Mutating a minibinder against the AP-3 complex sigma subunit

The starting design was a 64-residue minibinder that sat with its third strand paired against a strand of the target, the AP-3 complex subunit sigma of Schizosaccharomyces pombe. All structures and binding effects described here were computed, not measured in a laboratory.

Target sequence: MIYAVFIFNNKGKPRLTKFYTPIDESIQQKLIGDIYAAVSTRPPTACNFLESNLIAGKNRIIYRQYATLYFVFVVDEGESELGILDLIQVFVEALDRCFNNVCELDLVFKFQEIHAILAEVVSGGLVLETNLNEIVLAAQNQMPKTKRSNAMPFSNTLSSFATRF

Starting binder: MLKVKYKGDGEFLVILGDNEFFYADKEEFEEVLKQNRDQLLEYEEEDEIGYFIYDKEKEEWREI

Predicted starting complex, target first:
């Protein structure tokens, strides 16, 4: 079972977070920080998985780094480490096919599409599809049709609201 | 519906559904709002929740 999927930037900022098991909201922020620390402090020569008990007791953190991004899957003992490493590669290739040279800011500004692609790969903590062409086709059929707006949006009201924060 | 929770220190938690989310800074949050004007916004800060819609005529988010 896949317990969670994360994408972090090199500053530890979560760009995608999905939990497939119930996690108390009060501990999520600390848990995310601990997972990033476990992955980001490893030397480049270390293997791409480690044992953990951060989620649901005994688990494995399996990750790959692509440029400045860490792709992290937290799984139980029933998942193959090599199988998950291959799945991460498939997921990254699906993102790249859908966005033509996907970048970090696409994860934020196209977040609905990114999560739609993940939903074609993993459903309910189970691997749904591993064929890249099937993933891309299914994700593109499910994506909302959104365009970047040319309207200048931050009204003085919303700007005042956002300034409070 | 777009759900957003302010986490402090200029960080915004954008919630997409059950256990799906990402973090954004102020500039990124502003762009997320710009791209999602057709949705109801639920905004939470310090355990207070407000609901907002985008008024296309006034070009602003308005609390309901």
């Amino acid at each position: 079972m896949i317990y969670a999927v994360f994408i972090f930037n090199n500053k530890g900022k979560p760009r995608l977070t999905k939990f497939y098991t119930p996690i108390d909201e009060s501990i999520q922020q600390k848990l995310i920080g601990d997972i990033y620390a476990a992955v980001s402090t490893r030397p480049p020569t270390a293997c791409n998985f480690l044992e953990s008990n951060l989620i649901a007791g005994k688990n494995r953190i399996i990750y790959r780094q692509y440029a400045t991004l860490y792709f992290v899957f937290v799984v139980d003992e029933g998942e193959s480490e090599l199988g998950i490493l291959d799945l991460i590669q498939v997921f990254v290739e699906a993102l790249d096919r859908c966005f033509n040279n996907v970048c970090e800011l696409d994860l934020v500004f196209k977040f609905q599409e990114i999560h739609a692609i993940l939903a074609e790969v993993v459903s309910g903590g189970l691997v749904l599809e591993t064929n890249l062409n099937e993933i891309v086709l299914a994700a593109q059929n499910q994506m909302p049709k959104t365009k970047r707006s040319n309207a200048m949006p931050f009204s003085n009201t919303l700007s005042s609201f956002a300034t409070r924060f | 519906m777009l759900k957003v929770k302010y986490k402090g220190d200029g960080e915004f938690l954008v919630i997409l559904g059950d256990n799906e989310f990402f973090y954004a800074d102020k500039e990124e949050f502003e762009e997320v709002l710009k791209q999602n004007r057709d949705q109801l916004l639920e905004y939470e800060e310090e355990d207070e929740i407000g609901y907002f819609i985008y008024d296309k005529e006034k070009e602003e988010w308005r609390e309901i």

The backbones of binder Asn19, Phe21 and Tyr23 hydrogen-bonded to those of target Phe19, Thr17 and Pro14, respectively. Alongside, the binder's helix and its strand residues Leu16 and Phe22 covered a helical patch formed by target Val108, Phe109, Phe111 and His115. Other binder side chains met the target's C-terminal stretch. Each mutant was made from, and compared with, the best design up to that point, called the template.

Glu45→Leu, in the binder's fourth strand, replaced a glutamate that formed a salt bridge with target Arg164. The predicted change in binding was a decrease, and the starting design remained the template. The mutant could not be placed reliably, so the missing charge pair is only a plausible cause.

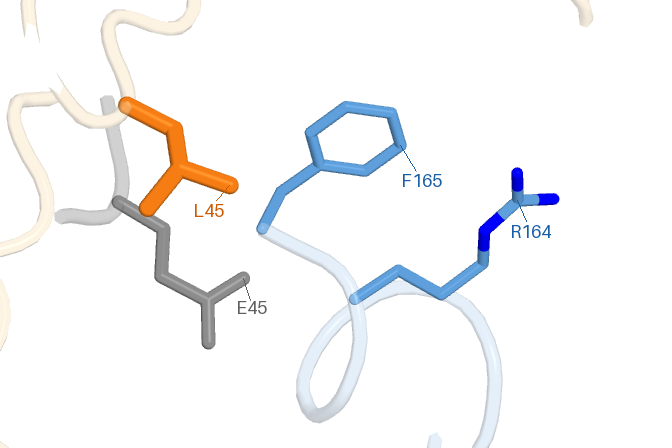
Glu45→Leu near target Arg164 and Phe165, with the old side chain in gray, the new one in orange and target residues in blue. In every panel, a dashed line is a polar contact in that particular model; the discussion ignores those that don't recur across predictions.

Phe21→Thr changed a third-strand residue whose ring lay against target Thr17, Phe19, Gln28 and Ile32. Think of it as a predicted downgrade to binding, and it was not kept. No dependable pose emerged, but threonine was probably too small to cover this partly hydrophobic surface.

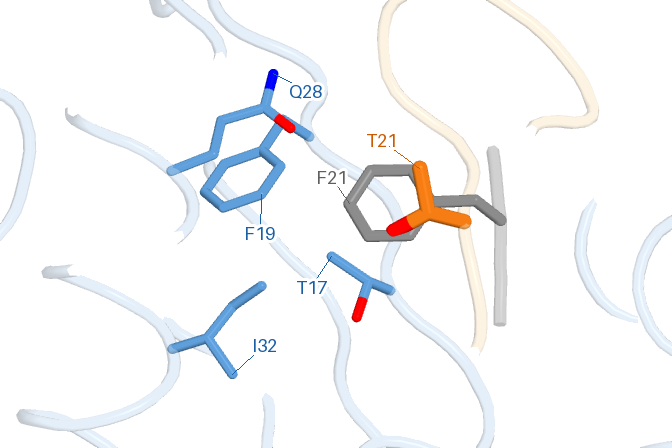
Phe21→Thr among target Thr17, Phe19, Gln28 and Ile32.

Phe21→His offered the same surface a more polar ring. It left the design about as good a binder in the prediction, and the template stood. His21 kept the backbone bond and packing with target Thr17 and hydrogen-bonded to target Gln28, which may have offset the loss of contact with target Phe19 and Ile32.

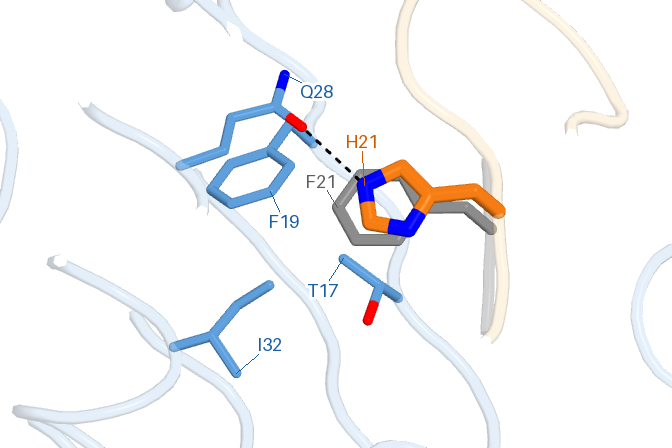
Phe21→His among target Thr17, Phe19, Gln28 and Ile32.

Leu16→Pro, in the second strand, replaced a leucine resting on target Phe111 and His115. Computed binding increased, and this mutant became the template. Pro16 touched only target Phe111, while binder Asn19 gained a hydrogen bond to target Gln28 and binder Glu20 lost its own to target His115. Proline rarely suits a strand, so the benefit may have come from removing bulk.

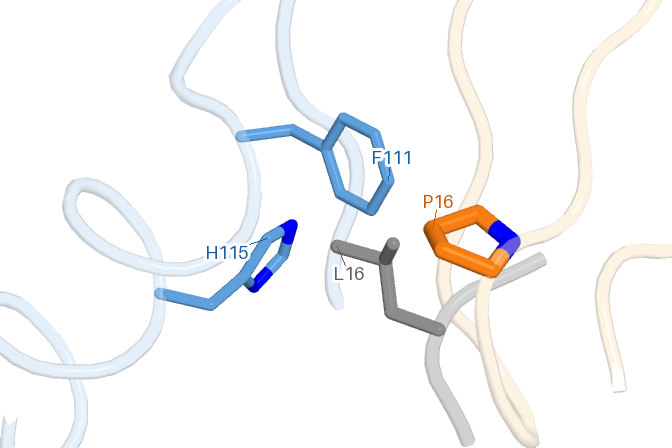
Leu16→Pro beside target Phe111 and His115.

Tyr23→Asp altered a third-strand residue that leaned on target Lys13 and Pro14 and bonded through its backbone to target Pro14 and Arg15. It amounted to a neutral mutation for predicted binding and was not adopted. Asp23 preserved all those contacts, suggesting that they did not need the ring.

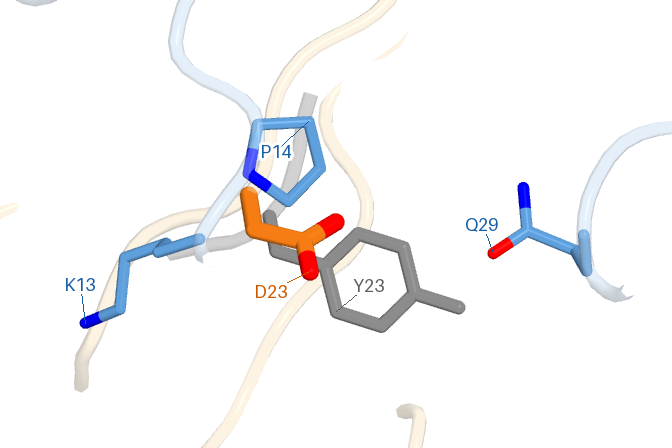
Tyr23→Asp with target Lys13, Pro14 and Gln29.

Pro16→Val exchanged the proline lying against target Phe111 for a small branched residue. This made the design a far stronger predicted binder, and it became the template. The pose shifted, Val16 reached both target Phe111 and His115, binder Glu20 recovered its bond to that histidine, and binder Val32 met target Phe109. Valine likely combined compactness with a strong preference for strands, and it restored the backbone NH that proline lacks.

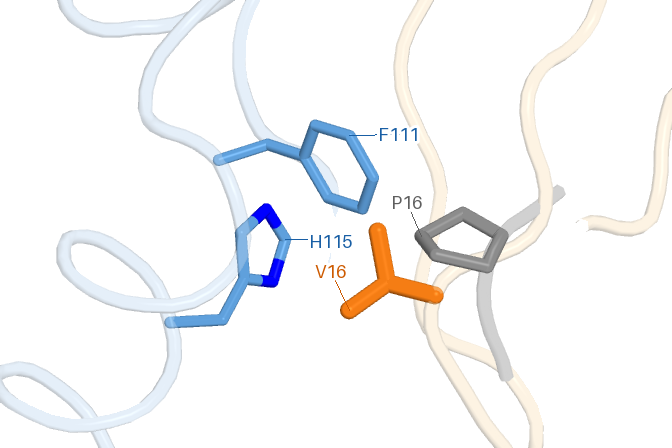
Pro16→Val beside target Phe111 and His115.

Glu31→Arg reversed the charge of a helix residue in contact with target Phe109. The result was a large decrease in predicted binding, so the template was unchanged. No trustworthy placement was found, which leaves the cause open, though the longer, positive side chain may have unsettled the helix's fit in this template.

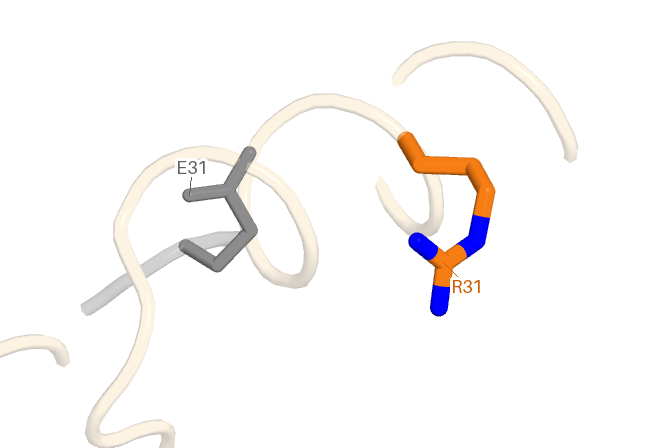
Glu31→Arg, with the old binder laid onto the new pose and no target residue close enough to draw.

Lys34→Tyr, further along the helix, replaced a lysine with no lasting hold on the target. Think of it as neutral for modelled binding, and Lys34 stayed. The tyrosine hydrogen-bonded to the backbone of target Ala151 and lay along target Ala151, Met152 and Pro153, while binder Val32 lost target Phe109. Either the changes cancelled or the C-terminal contacts were worth little.

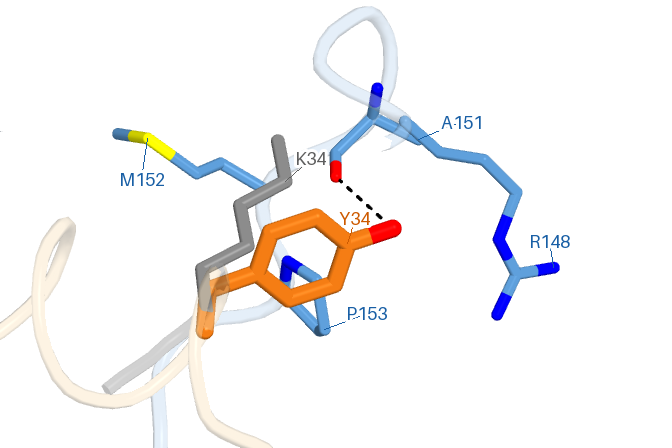
Lys34→Tyr near target Arg148, Ala151, Met152 and Pro153, with the old binder laid onto the new pose.

Asn19→Tyr changed the loop residue that paired with and rested on target Phe19 and hydrogen-bonded to target Gln28. It left a weaker binder by prediction and was dropped. Tyr19 kept the pairing and reached target Pro22 and Ile23, but gave up the hydrogen bond to the glutamine. The added packing apparently did not repay that loss and the loosening of the binder's helix from target Leu105 and Phe109.

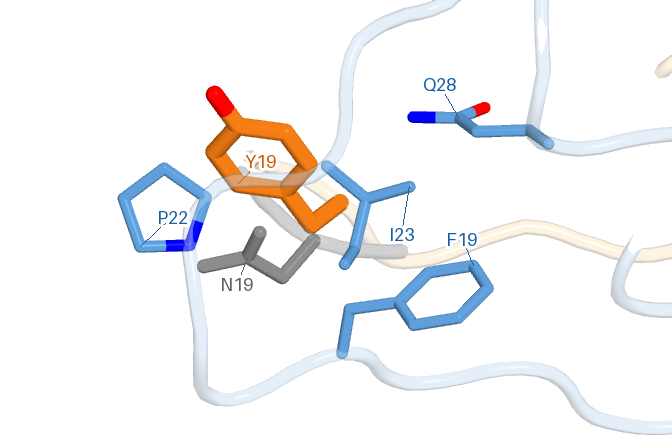
Asn19→Tyr with target Phe19, Pro22, Ile23 and Gln28.

Phe21→Asn put a small amide in place of the ring, which in this template touched target Thr17, Phe19 and Ile32. Predicted binding fell sharply, and Phe21 was retained. Asn21 made extra hydrogen bonds to target Thr17 but none of the ring's packing. Taken with threonine and histidine, this suggests that the site prefers a flat ring and that hydrogen bonds alone cannot replace it.

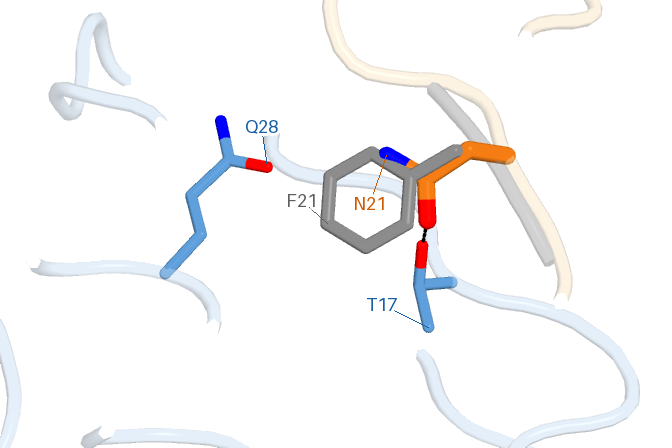
Phe21→Asn near target Thr17 and Gln28, with the old binder laid onto the new pose.

Phe22→Val shortened the third-strand side chain that nestled against target Arg15, Val108 and Phe111. It counted as a major downgrade to computed binding and was discarded. The mutant had no convincing pose. Valine suits a strand, but presumably could not reach across to the target's helical patch as phenylalanine did.

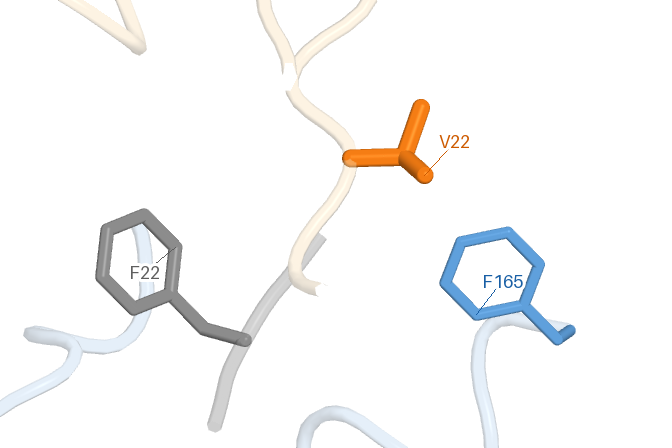
Phe22→Val with target Phe165, the old binder laid onto the new pose.

Glu20→Ala trimmed a third-strand glutamate that formed a salt bridge with target Lys18 and a hydrogen bond with target His115. The mutant was predicted to bind about equally well, and the template stayed. Ala20 only grazed target Thr17, Lys18 and His115. The lost polar contacts may have been worth little more than the cost of taking those groups out of water.

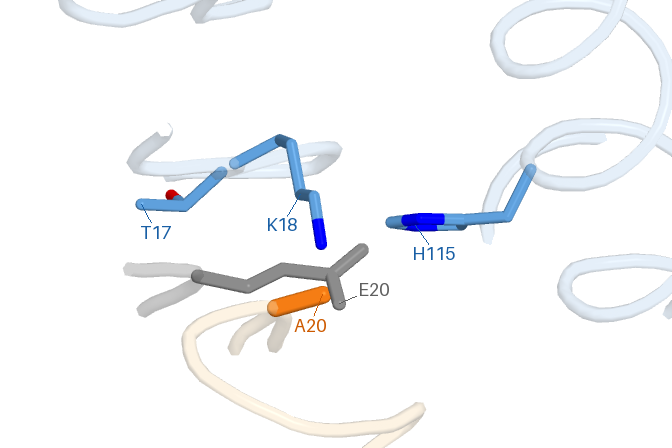
Glu20→Ala with target Thr17, Lys18 and His115.

Lys56→Tyr changed a loop residue that had no persistent contact with the target. There was essentially no change in predicted binding, and it was not carried forward. The tyrosine found no steady partner either, as one might expect outside the interface.

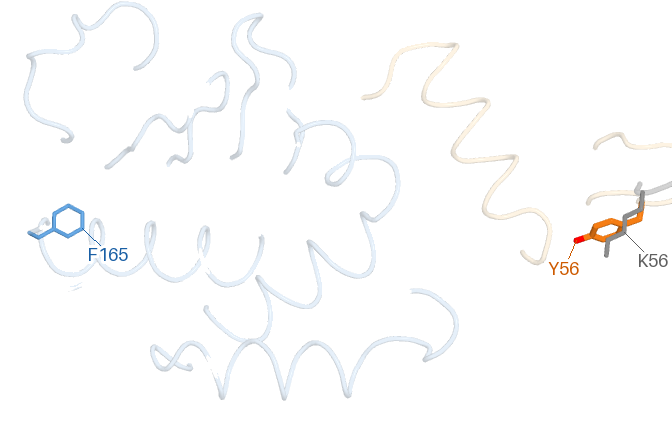
Lys56→Tyr with target Phe165.

Asn36→Met, in the loop after the helix, replaced an asparagine that only brushed target Phe111 and Gln112 in this template. Think of it as a severe predicted downgrade, and the asparagine was kept. The mutant's position on the target was uncertain, and such light contacts do not explain so large an effect. Asparagine may have supported the loop's shape.

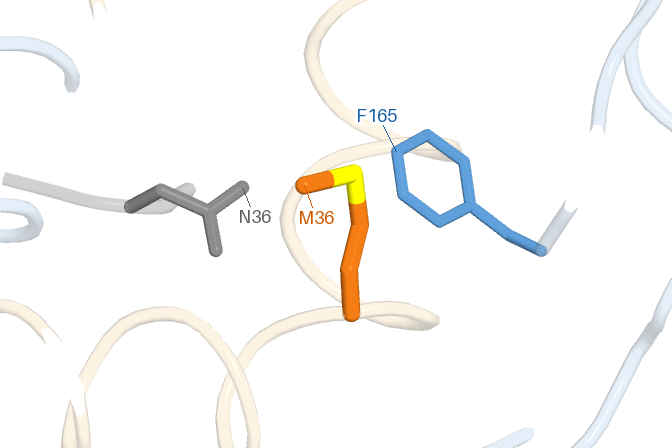
Asn36→Met with target Phe165, the old binder laid onto the new pose.

Ala24→Lys put a long, charged side chain at the end of the third strand, where alanine just reached target Lys13, Arg15 and Val108. It left a much weaker binder in the model and was rejected. No reliable pose was available to inspect, but crowding and repulsion from the target's nearby positive charges are reasonable suspects.

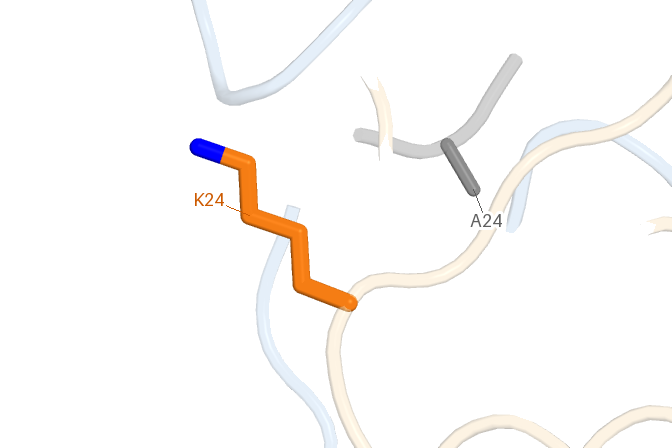
Ala24→Lys, with the old binder laid onto the new pose and no target residue near enough to show.

Asp25→Ala removed a loop carboxylate in glancing contact with target Lys13. Computed binding decreased, so Asp25 remained. Ala25 touched that lysine just as lightly, while the binder's helix lost contacts with target Leu105 and Phe109. The aspartate may have offered longer-range attraction or steadied the start of the helix.

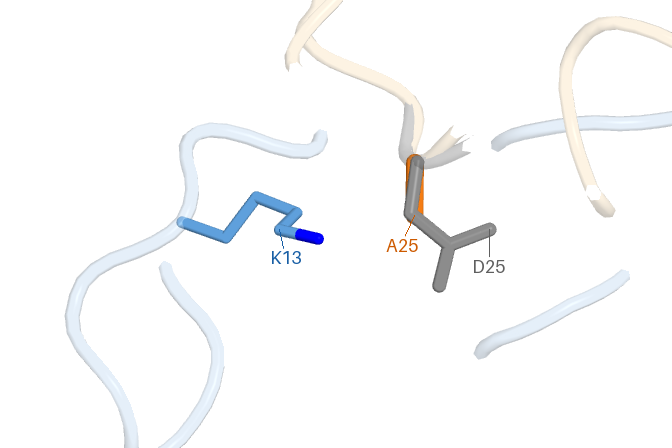
Asp25→Ala beside target Lys13.

Gln35→Leu changed a helix residue that skimmed target Phe109. It proved an upgrade to predicted binding and became the template, with Val16 carried along. Leu35 settled against that ring, and no other contacts changed. A hydrophobic side chain that favors helices probably covered the aromatic surface better than an amide could.

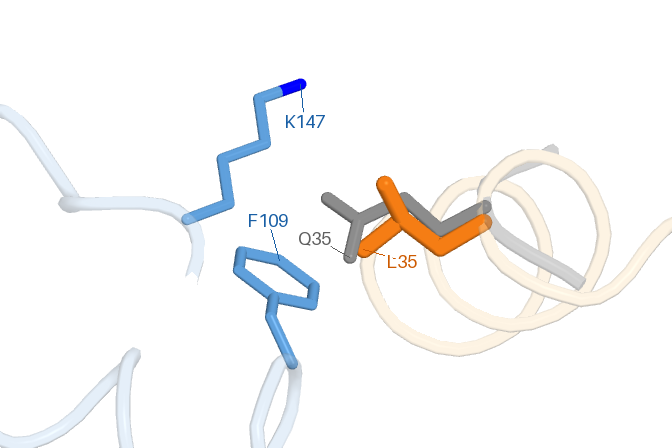
Gln35→Leu with target Phe109 and Lys147.

Lys34→Tyr was then repeated on this template, where the lysine still had no regular target partner. It left the design an equally good binder, roughly, by prediction, and was not kept. Tyr34 again bonded to the backbone of target Ala151, and its packing ran from there to target Phe154. This strengthened the inference that extra contact with that stretch adds little.

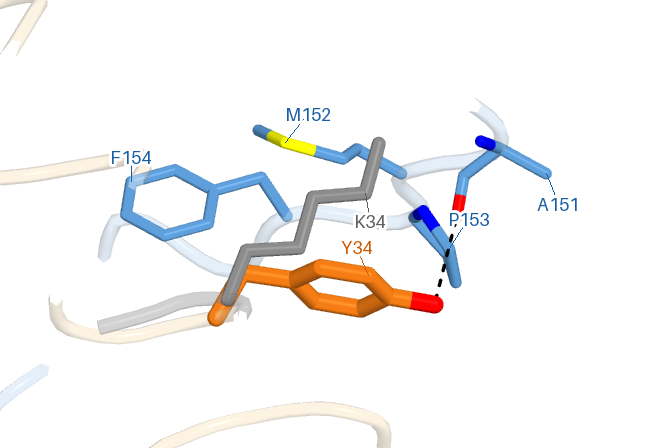
Lys34→Tyr near target Ala151, Met152, Pro153 and Phe154, with the old binder laid onto the new pose.

Glu31→Arg was also repeated, with the glutamate still lying against target Phe109. This time predicted binding showed no real change, and the template stood. Arg31 kept that contact, and binder Leu33 and Lys34 picked up contacts with the target's C-terminal stretch. Only Leu35 distinguished this mutant from the earlier arginine mutant, so the leucine may have anchored the helix well enough to tolerate the reversed charge.

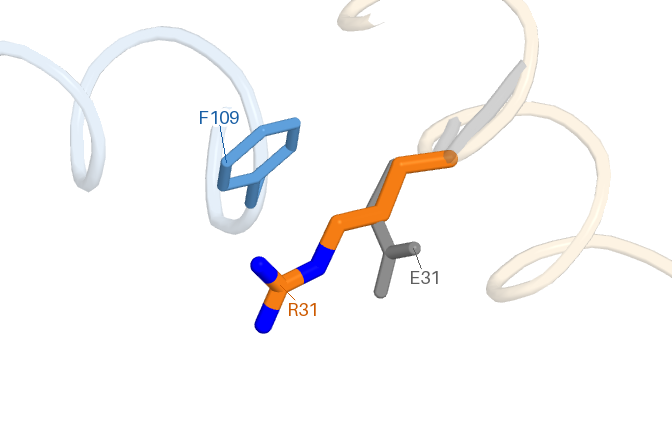
Glu31→Arg beside target Phe109.

The best design overall carried Leu16→Val, reached by way of proline, and Gln35→Leu. It was predicted to bind far better than the starting design, and its interface was modelled with confidence.

Final binder: MLKVKYKGDGEFLVIVGDNEFFYADKEEFEEVLKLNRDQLLEYEEEDEIGYFIYDKEKEEWREI

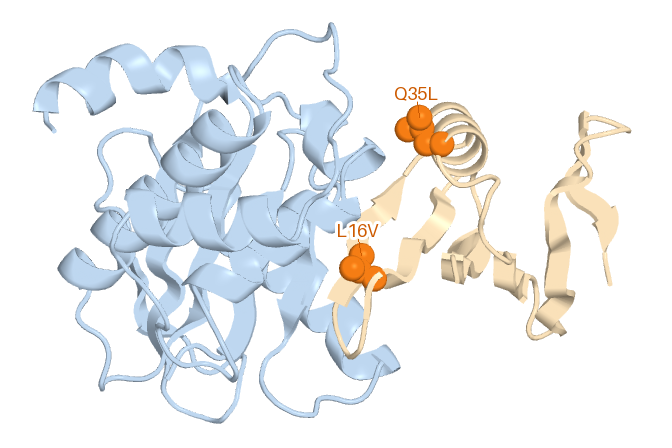
The whole final complex, with the target in pale blue, the binder in pale orange and the side chains of binder Val16 and Leu35 as orange spheres.

For this target, the predictions favor a binder that pairs its backbone with target Pro14, Thr17 and Phe19 and covers the neighboring hydrophobic surfaces. On the binder's strands, that means a ring at position 21, either phenylalanine or histidine, a large hydrophobic residue such as phenylalanine at 22, and a compact, strand-forming valine at 16 against target Phe111 and His115. On its helix, they favor leucine at 35 against target Phe109. Asparagine at binder positions 19 and 36, alanine at 24 and aspartate at 25 are worth keeping, although each was compared with only one alternative.

The predictions argue against small, ringless side chains at binder positions 21 and 22, a long positive residue at 24, and arginine at 31 unless Leu35 is present. They leave more freedom at binder positions 20, 23, 34 and 56, and show no clear reward for adding contacts with the target's C-terminal stretch.